Scientist: The target is a DUF4224 domain-containing protein from Pseudomonas, possibly just one domain of it: MIFLTEEELRAVSGKQKPSAQLRWLIAEKVPHMVGGDGKPKVLREKVLERLTGEQHTRPEPKLRLAS

The starting binder is a nanobody: QVQLVESGGGLVQAGDSLRLSCAASGRTFSDYNYGWFRQALGKEREFVAVIFRGVGLTYYTDSVKGRFTISRDNAKNTVYLQMNSLKPEDTAVYYCARMLAGTLIPSLYGHPGTYWGQGTQVTVSS

Co-folded model of the target and the binder:
């Protein structure tokens, strides 16, 4: 089980519809893919990384080389 | 408005178990996510566990997986942290937090919708 289930993504994002979930993922800078069914696919580990205090804020100045 | 009161901390020996409780006052307990965080002396507050509203999805920091279990009882407006096989490294003040849906942990501190308890001390001696 490497991806969140649909139910789990609803619980984490607080959003019911895939389009709202995608907007939330972009706004919170959570890495994701879009599946062939049009639904977001989010690795379980990416949610844990956000929970453990790794913070992805606005991009830093030009000196930043990686996200 | 909302008050979170942690209890159940204490001094125990390595290998022992403790159960922490977080009683939430106020309305709509079941509408929120709840988490446990801890802060050891001289360190930053760190994530321990979260339970999401609805389906009861949980996450744990790696150092406590398999040993700690977060749960909630909506009838009692209470969140629990069962801590088994305690280690000296688990020594910390443990805080309960109420979180808005869709708010991830790095943005919780200082967020107007996040509420913290006063904390309960857990000390594990070897």
């Amino acid at each position: 089980m490497i991806f969140l289930t649909e139910e789990e993504l609803r619980a984490v994002s607080g959003k019911q519809k895939p389009s709202a979930q995608l907007r939330w993922l972009i706004a919170e800078k959570v890495p994701h893919m879009v599946g062939g069914d049009g639904k977001p696919k989010v690795l379980r580990e990416k949610v844990l990384e956000r929970l453990t205090g790794e913070q992805h804020t606005r991009p830093e100045p030009k000196l930043r080389l990686a996200s | 408005q909302v008050q979170l009161v942690e209890s159940g901390g204490g001094l125990v020996q390595a290998g022992d178990s403790l159960r922490l409780s977080c009683a939430a006052s106020g309305r709509t307990f079941s509408d929120y996510n709840y988490g446990w965080f801890r802060q050891a002396l001289g360190k930053e507050r760190e994530f321990v566990a979260v339970i999401f509203r609805g389906v009861g999805l949980t996450y744990y920091t790696d150092s406590v997986k398999g040993r700690f279990t977060i749960s909630r009882d909506n009838a009692k407006n209470t969140v629990y942290l069962q801590m088994n096989s305690l280690k000296p490294e688990d020594t910390a003040v443990y805080y309960c937090a109420r979180m808005l849906a869709g708010t991830l942990i790095p943005s919780l501190y200082g967020h107007p919708g996040t509420y913290w308890g006063q904390g309960t001390q857990v000390t594990v001696s070897s």

Where do they meet?

Colleague: At a mostly helical site. In the binder's CDR2, Val55 and Leu57 rest against target Glu7 and Glu8, Phe52 against target Val12, and Tyr59 against target Val47, Leu48 and Leu51. Binder Phe47, Val50 and Ile105 also meet Leu51. In CDR3, Gly102 and Leu104 contact target Trp24. Numbering runs sequentially along each chain, without an antibody scheme. The structures are computed, so every effect on binding is a prediction rather than a measurement.

Scientist: Does G102V do anything to binding at all?

Colleague: Yes, it is predicted to weaken it greatly. The backbone of Gly102 in CDR3 hydrogen-bonds to target Trp24, whereas the valine design has no reliable modelled placement. A branched side chain may not fit so near the target. We keep the starting design.

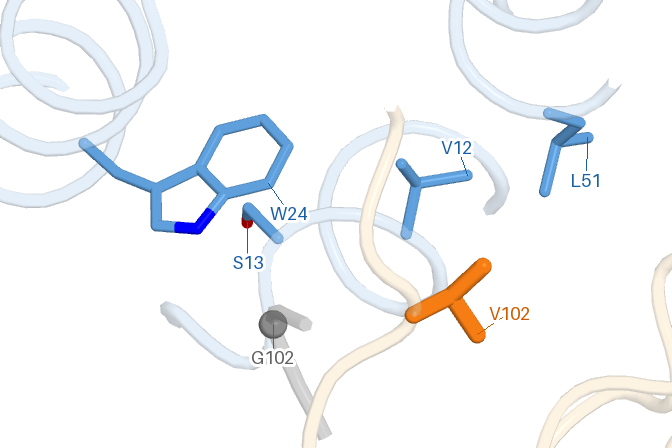
G102V laid onto the earlier pose near target Val12, Ser13, Trp24 and Leu51, with the old residue gray, the new orange and the target's residues blue. Dashes in these pictures mark polar contacts in a single prediction; the text counts only contacts that most of the models share.

Scientist: Should A101P be considered a gain-of-binding change?

Colleague: Yes, it gains predicted binding. Ala101 in CDR3 only grazes target Gly14, and proline grazes Ser13 too. Elsewhere, binder Val55 gains contact with target Glu8, and binder Tyr59 with target Arg44. Proline restricts the backbone, so it may steady a useful loop shape. A101P is carried forward.

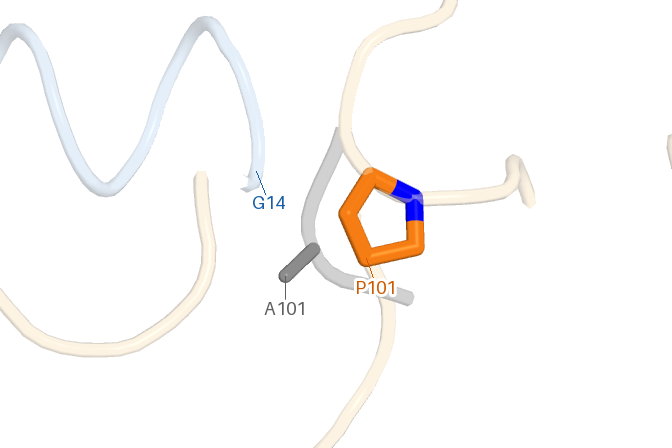
A101P beside target Gly14.

Scientist: Tell me whether N33H affects how the binder binds.

Colleague: It seems to: predicted binding weakens sharply. Asn33 in CDR1 just brushes target Ala11, while histidine hydrogen-bonds to that residue's backbone. But the pose shifts, and although binder Phe52 reaches target Leu51, binder Tyr59 loses a hydrogen bond to the backbone of target Arg44. Accommodating the ring may cost more than its bond returns. Asn33 stays.

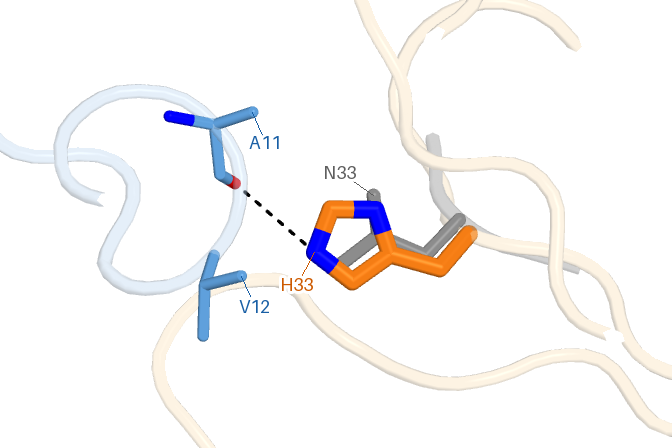
N33H with target Ala11 and Val12.

Scientist: Does S107R make this a better or a worse binder?

Colleague: A worse one, by prediction. Ser107 in CDR3 has no consistent target contact, and arginine forms a salt bridge with target Glu28. The binder shifts, bringing its Phe52 against target Leu51 and its Leu104 against Glu28, while its Tyr59 again loses the bond to target Arg44. The rearrangement may outweigh the charge pairing, and serine stays.

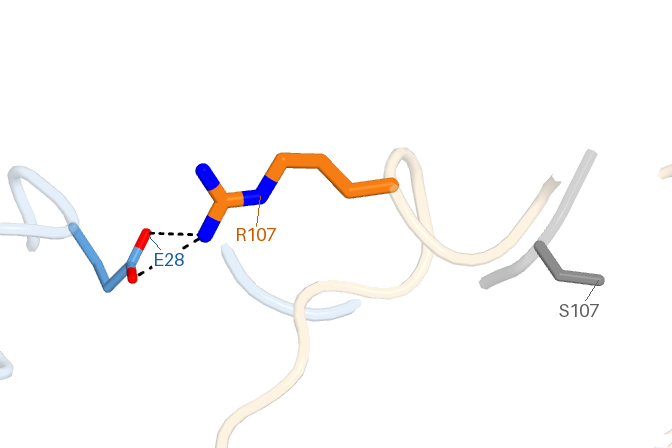
S107R near target Glu28, with the old binder laid onto the new pose.

Scientist: Would Y59L bind any differently from the best design so far?

Colleague: Yes, it is expected to bind more strongly. Tyr59 in CDR2 lies against target Arg44, Val47, Leu48 and Leu51 and makes that backbone hydrogen bond. Leucine keeps only Val47 and Leu48, but binder Phe47 now reaches target Leu48, and binder Leu104 reaches target Leu51. A smaller nonpolar side chain may let the surrounding surfaces fit more closely, and the hydrogen bond appears dispensable. Y59L joins A101P.

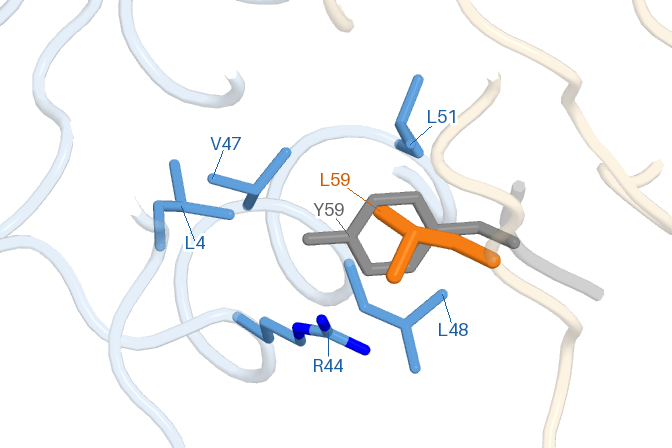
Y59L among target Leu4, Arg44, Val47, Leu48 and Leu51.

Scientist: Does G102A do anything to binding?

Colleague: Yes, it greatly weakens modelled binding. Gly102 here has backbone hydrogen bonds to target Trp24 and to the backbone of target Val12, and alanine keeps only the former. Binder Phe52 also loses target Ala11, though the backbone of binder Leu104 gains a bond to target Glu28. Even a methyl group may crowd this spot or disfavor a bend that glycine allows. Gly102 stays.

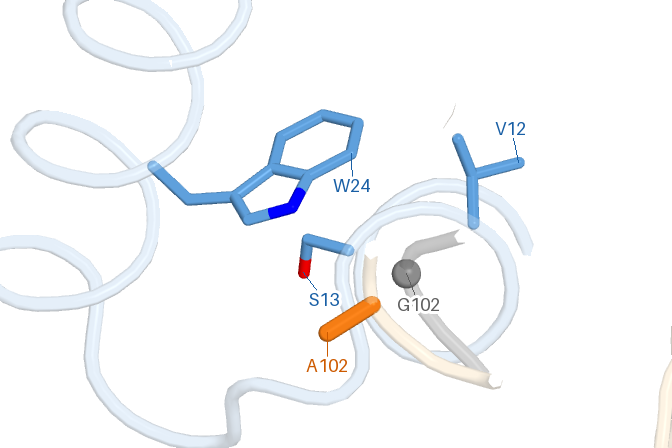
G102A with target Val12, Ser13 and Trp24.

Scientist: Should L59D count as a gain-of-binding change?

Colleague: No, it is predicted to lose a great deal of binding. Leu59 sits against target Val47 and Leu48, and with aspartate the binder cannot be placed with confidence. The likely cause is the cost of taking a charge out of water and setting it against nonpolar side chains. We keep leucine.

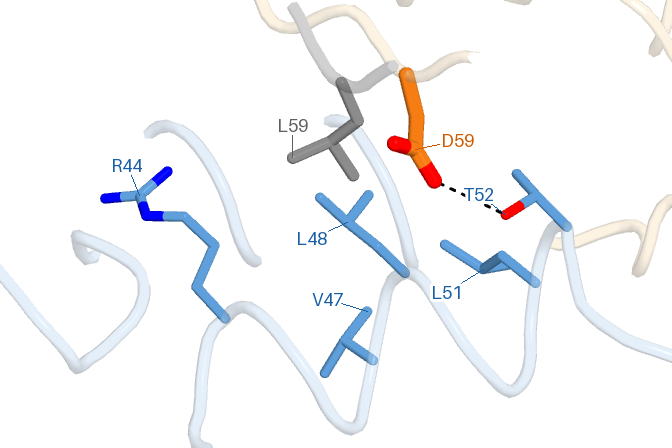
L59D with target Arg44, Val47, Leu48, Leu51 and Thr52.

Scientist: Tell me whether P101V affects binding.

Colleague: It doesn't appear to in the predictions. Pro101 skims the target from Ala11 to Gly14. Valine skims only Gly14, and binder Phe52 loses contact with Ala11. Branched valine also limits backbone freedom, which could explain why it does about as well. Proline remains.

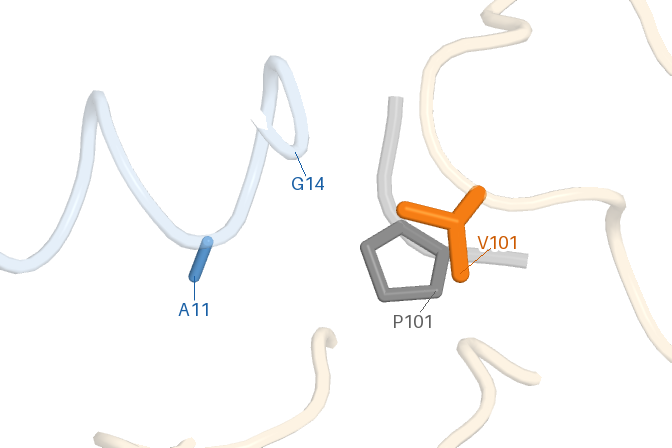
P101V beside target Ala11 and Gly14.

Scientist: Is the binder better or worse with L104S?

Colleague: Far worse, as modelled. Leu104 in CDR3 nestles against target Trp24, Arg50 and Leu51. Serine trades all that for a hydrogen bond to target Glu28. A small polar group presumably cannot replace the nonpolar surface that leucine offers the tryptophan ring and its neighbors. Leu104 stays.

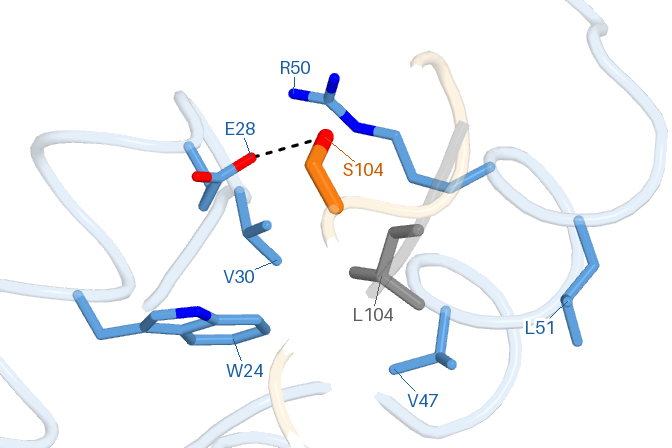
L104S among target Trp24, Glu28, Val30, Val47, Arg50 and Leu51.

Scientist: Would L104R bind any differently from the best design so far?

Colleague: Yes, far more weakly, the prediction says. Arginine gives up leucine's contacts to lie along target Glu28 and form a salt bridge with it. The pose shifts, and binder Ile105 moves against target Trp24. Bulk alone seems insufficient when the side chain ends in a charge, and the change is dropped.

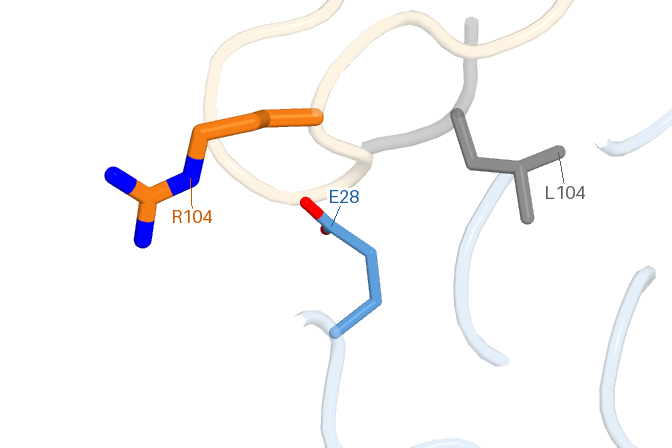
L104R near target Glu28, with the old binder laid onto the new pose.

Scientist: Does F52W have any effect on binding?

Colleague: Yes, it is predicted to weaken it. Phe52 in CDR2 contacts target Ala11 and Val12. Tryptophan keeps both and adds target Val47, while binder Val55 gains Ala11. These contacts don't explain the loss, though the larger ring might fit with some strain. Phenylalanine stays.

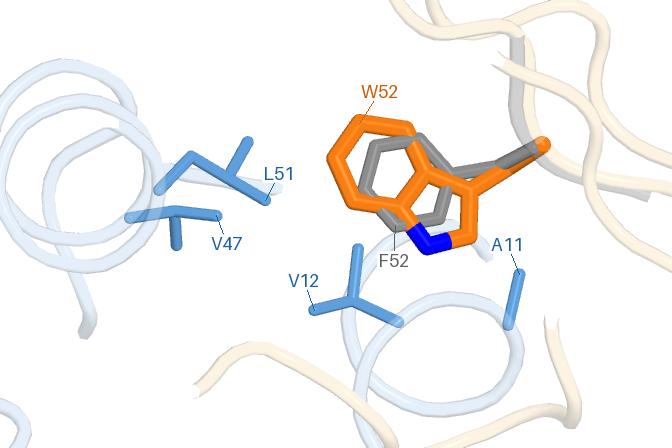
F52W with target Ala11, Val12, Val47 and Leu51.

Scientist: Should L104D be considered a gain-of-binding change?

Colleague: No, computed binding falls steeply. Where leucine meets target Trp24, Arg50 and Leu51, aspartate holds no lasting contact, and the pose shifts. Together with serine and arginine, this suggests that the position needs a nonpolar side chain, even with a positive target residue nearby. Leucine is retained.

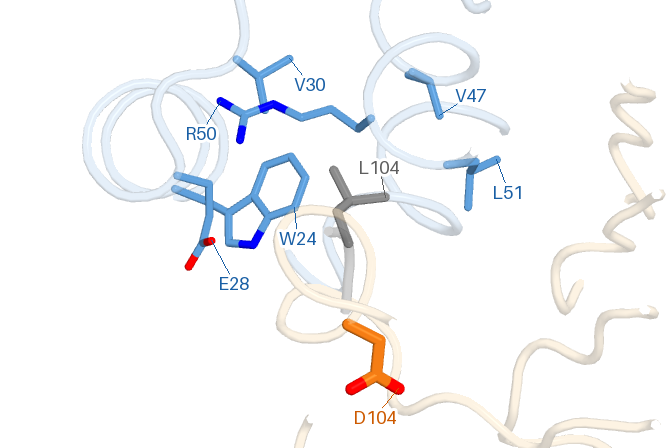
L104D with target Trp24, Glu28, Val30, Val47, Arg50 and Leu51.

Scientist: Tell me whether I105G affects how the binder binds.

Colleague: It seems to: predicted binding improves. Ile105 in CDR3 leans on target Arg50 and Leu51, whereas glycine merely brushes Arg50. The contacts don't account for the gain. Perhaps removing the branched side chain relieves crowding or lets the loop turn more easily. The best design so far becomes Y59L/A101P/I105G.

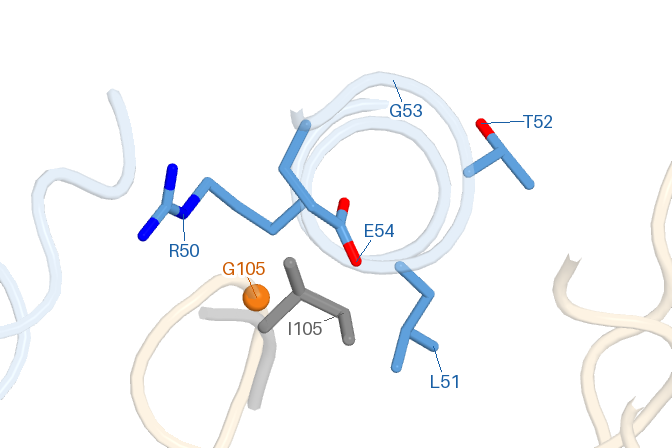
I105G beside target Arg50, Leu51, Thr52, Gly53 and Glu54.

Scientist: Does P106G turn this into a better or a worse binder?

Colleague: Neither; its predicted binding stays comparable. Pro106 in CDR3 has only a glancing contact with target Arg50, and glycine an equally faint one with target Glu54. Proline's rigidity seems to matter little at this edge of the interface. With no gain, we keep Pro106.

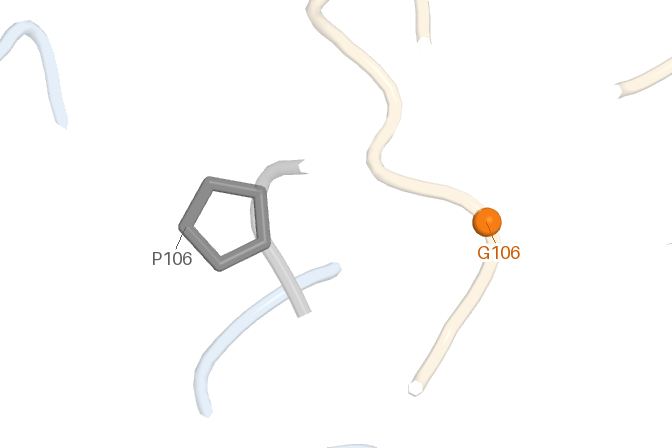
P106G with the old binder laid onto the new pose and no target residue close enough to draw.

Scientist: Would S107R, made on the best design so far, leave it binding any differently?

Colleague: No, essentially no differently in the predictions. Ser107 now hydrogen-bonds to target Glu28, and arginine replaces that with a salt bridge, apparently an even trade. The earlier shift in pose doesn't recur, which may be why the change is tolerated here. Serine stays.

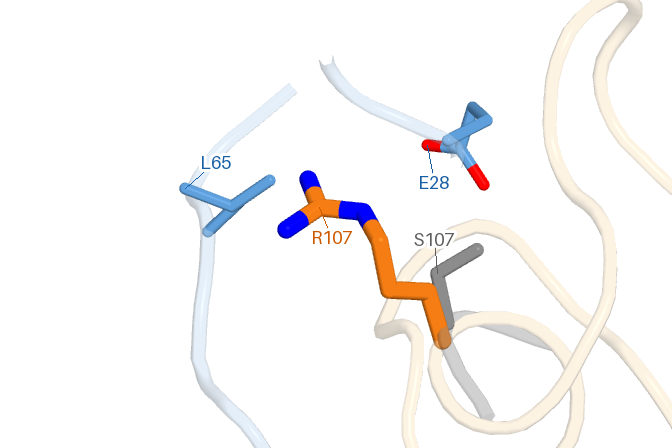
S107R with target Glu28 and Leu65, the old binder laid onto the new pose.

Scientist: Does N33H do anything to binding in this design?

Colleague: Not really, it's predicted to be neutral. Asn33 has no persistent target contact, and histidine again bonds to the backbone of target Ala11, this time without moving the binder. Its earlier penalty thus seems to depend on the surrounding sequence, but the added bond brings no net gain in either setting. We keep asparagine.

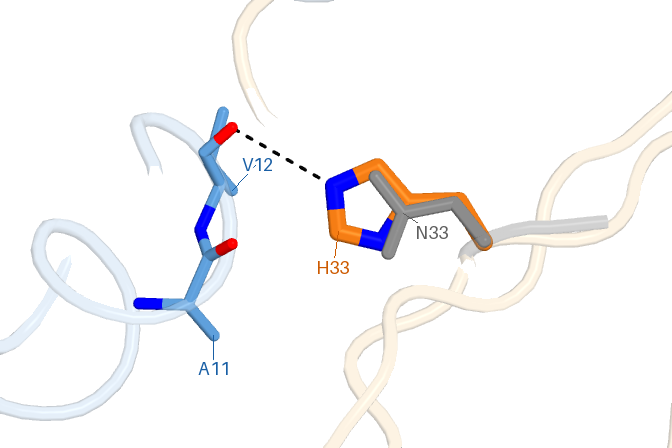
N33H beside target Ala11 and Val12.

Scientist: Should Y109V count as a gain-of-binding change?

Colleague: No, the modelled effect is neutral. Neither tyrosine nor valine at this CDR3 position keeps in contact with the target, so the ring probably contributes little to the interface. Tyr109 remains.

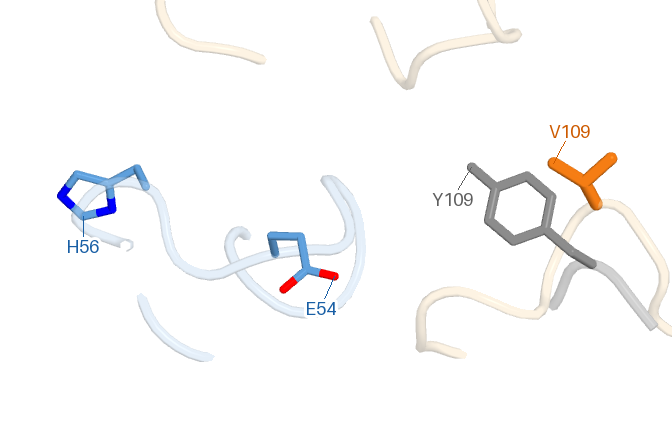
Y109V with target Glu54 and His56.

Scientist: Tell me whether G102L affects binding.

Colleague: It seems to: predicted binding weakens greatly. Leucine lies against target Trp24 but loses glycine's backbone hydrogen bonds to target Val12 and Trp24. Binder Pro101 settles against target Gly14, while binder Leu104 loses target Val47. As with valine and alanine, a side chain probably disturbs the loop's close approach. Glycine stays.

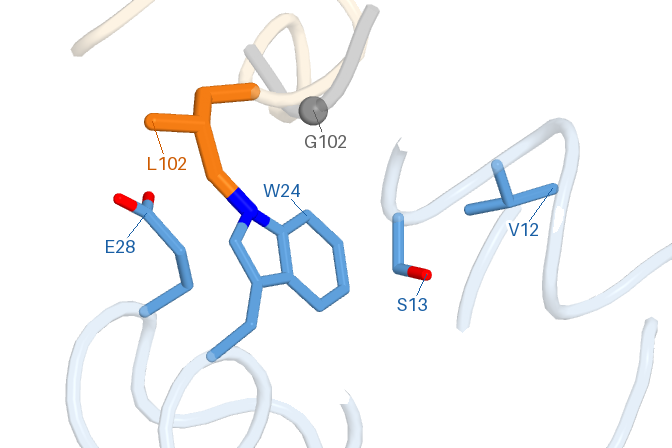
G102L among target Val12, Ser13, Trp24 and Glu28.

Scientist: Is the binder better or worse with P106Y?

Colleague: Neither; it is expected to bind comparably. Proline grazes target Arg50, and tyrosine only grazes target Arg50 and Gln55. With glycine also neutral, this position appears largely indifferent to size. The change is not carried forward.

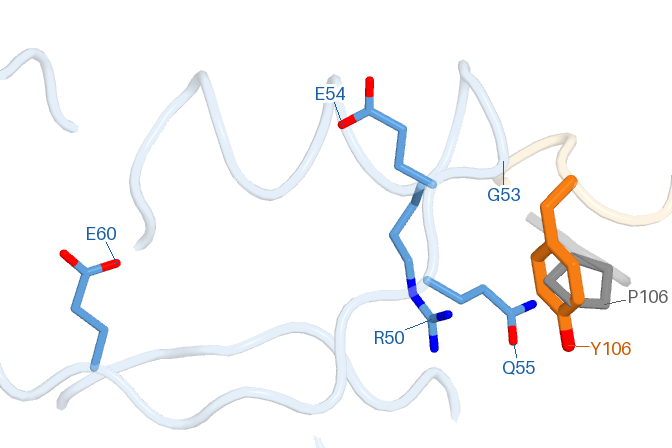
P106Y with target Arg50, Gly53, Glu54, Gln55 and Glu60.

Scientist: Which design is best overall?

Colleague: Y59L/A101P/I105G. It is predicted to bind far better than the starting design, with moderate confidence in the modelled interface. Its sequence is: QVQLVESGGGLVQAGDSLRLSCAASGRTFSDYNYGWFRQALGKEREFVAVIFRGVGLTLYTDSVKGRFTISRDNAKNTVYLQMNSLKPEDTAVYYCARMLPGTLGPSLYGHPGTYWGQGTQVTVSS

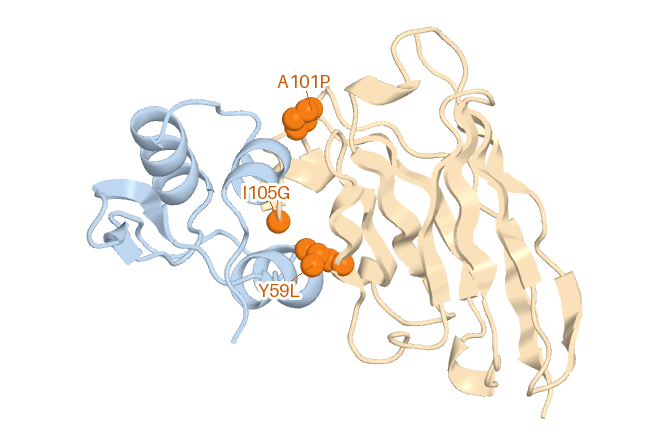
The whole final complex, with the target pale blue, the binder pale orange and the Y59L/A101P/I105G positions as orange spheres.

Scientist: So what does this target want from a binder?

Colleague: The predictions favor nonpolar side chains fitted against its helices. Binder Leu104 covers target Trp24, Val47, Arg50 and Leu51, binder Leu59 meets target Val47 and Leu48, and the binder's framework Phe47 covers target Leu48, Leu51 and Thr52. Binder Phe52 rests on target Val12, while binder Val55 and Leu57 together contact target Glu7, Glu8 and Arg44. Bigger isn't necessarily better: leucine is preferred to tyrosine at 59, and phenylalanine to tryptophan at 52.

In CDR3, they favor glycine at 102, whose backbone bonds to target Val12 and Trp24, along with proline or valine at 101 and glycine over isoleucine at 105. Serine at 107 suffices to engage target Glu28, and positions 106 and 109 tolerate the replacements tried.

They argue against adding a side chain at binder position 102, putting aspartate at 59, or making 104 polar or charged. They also give little reason to chase a new hydrogen bond or salt bridge, especially one that comes with a shifted pose or lost nonpolar contact.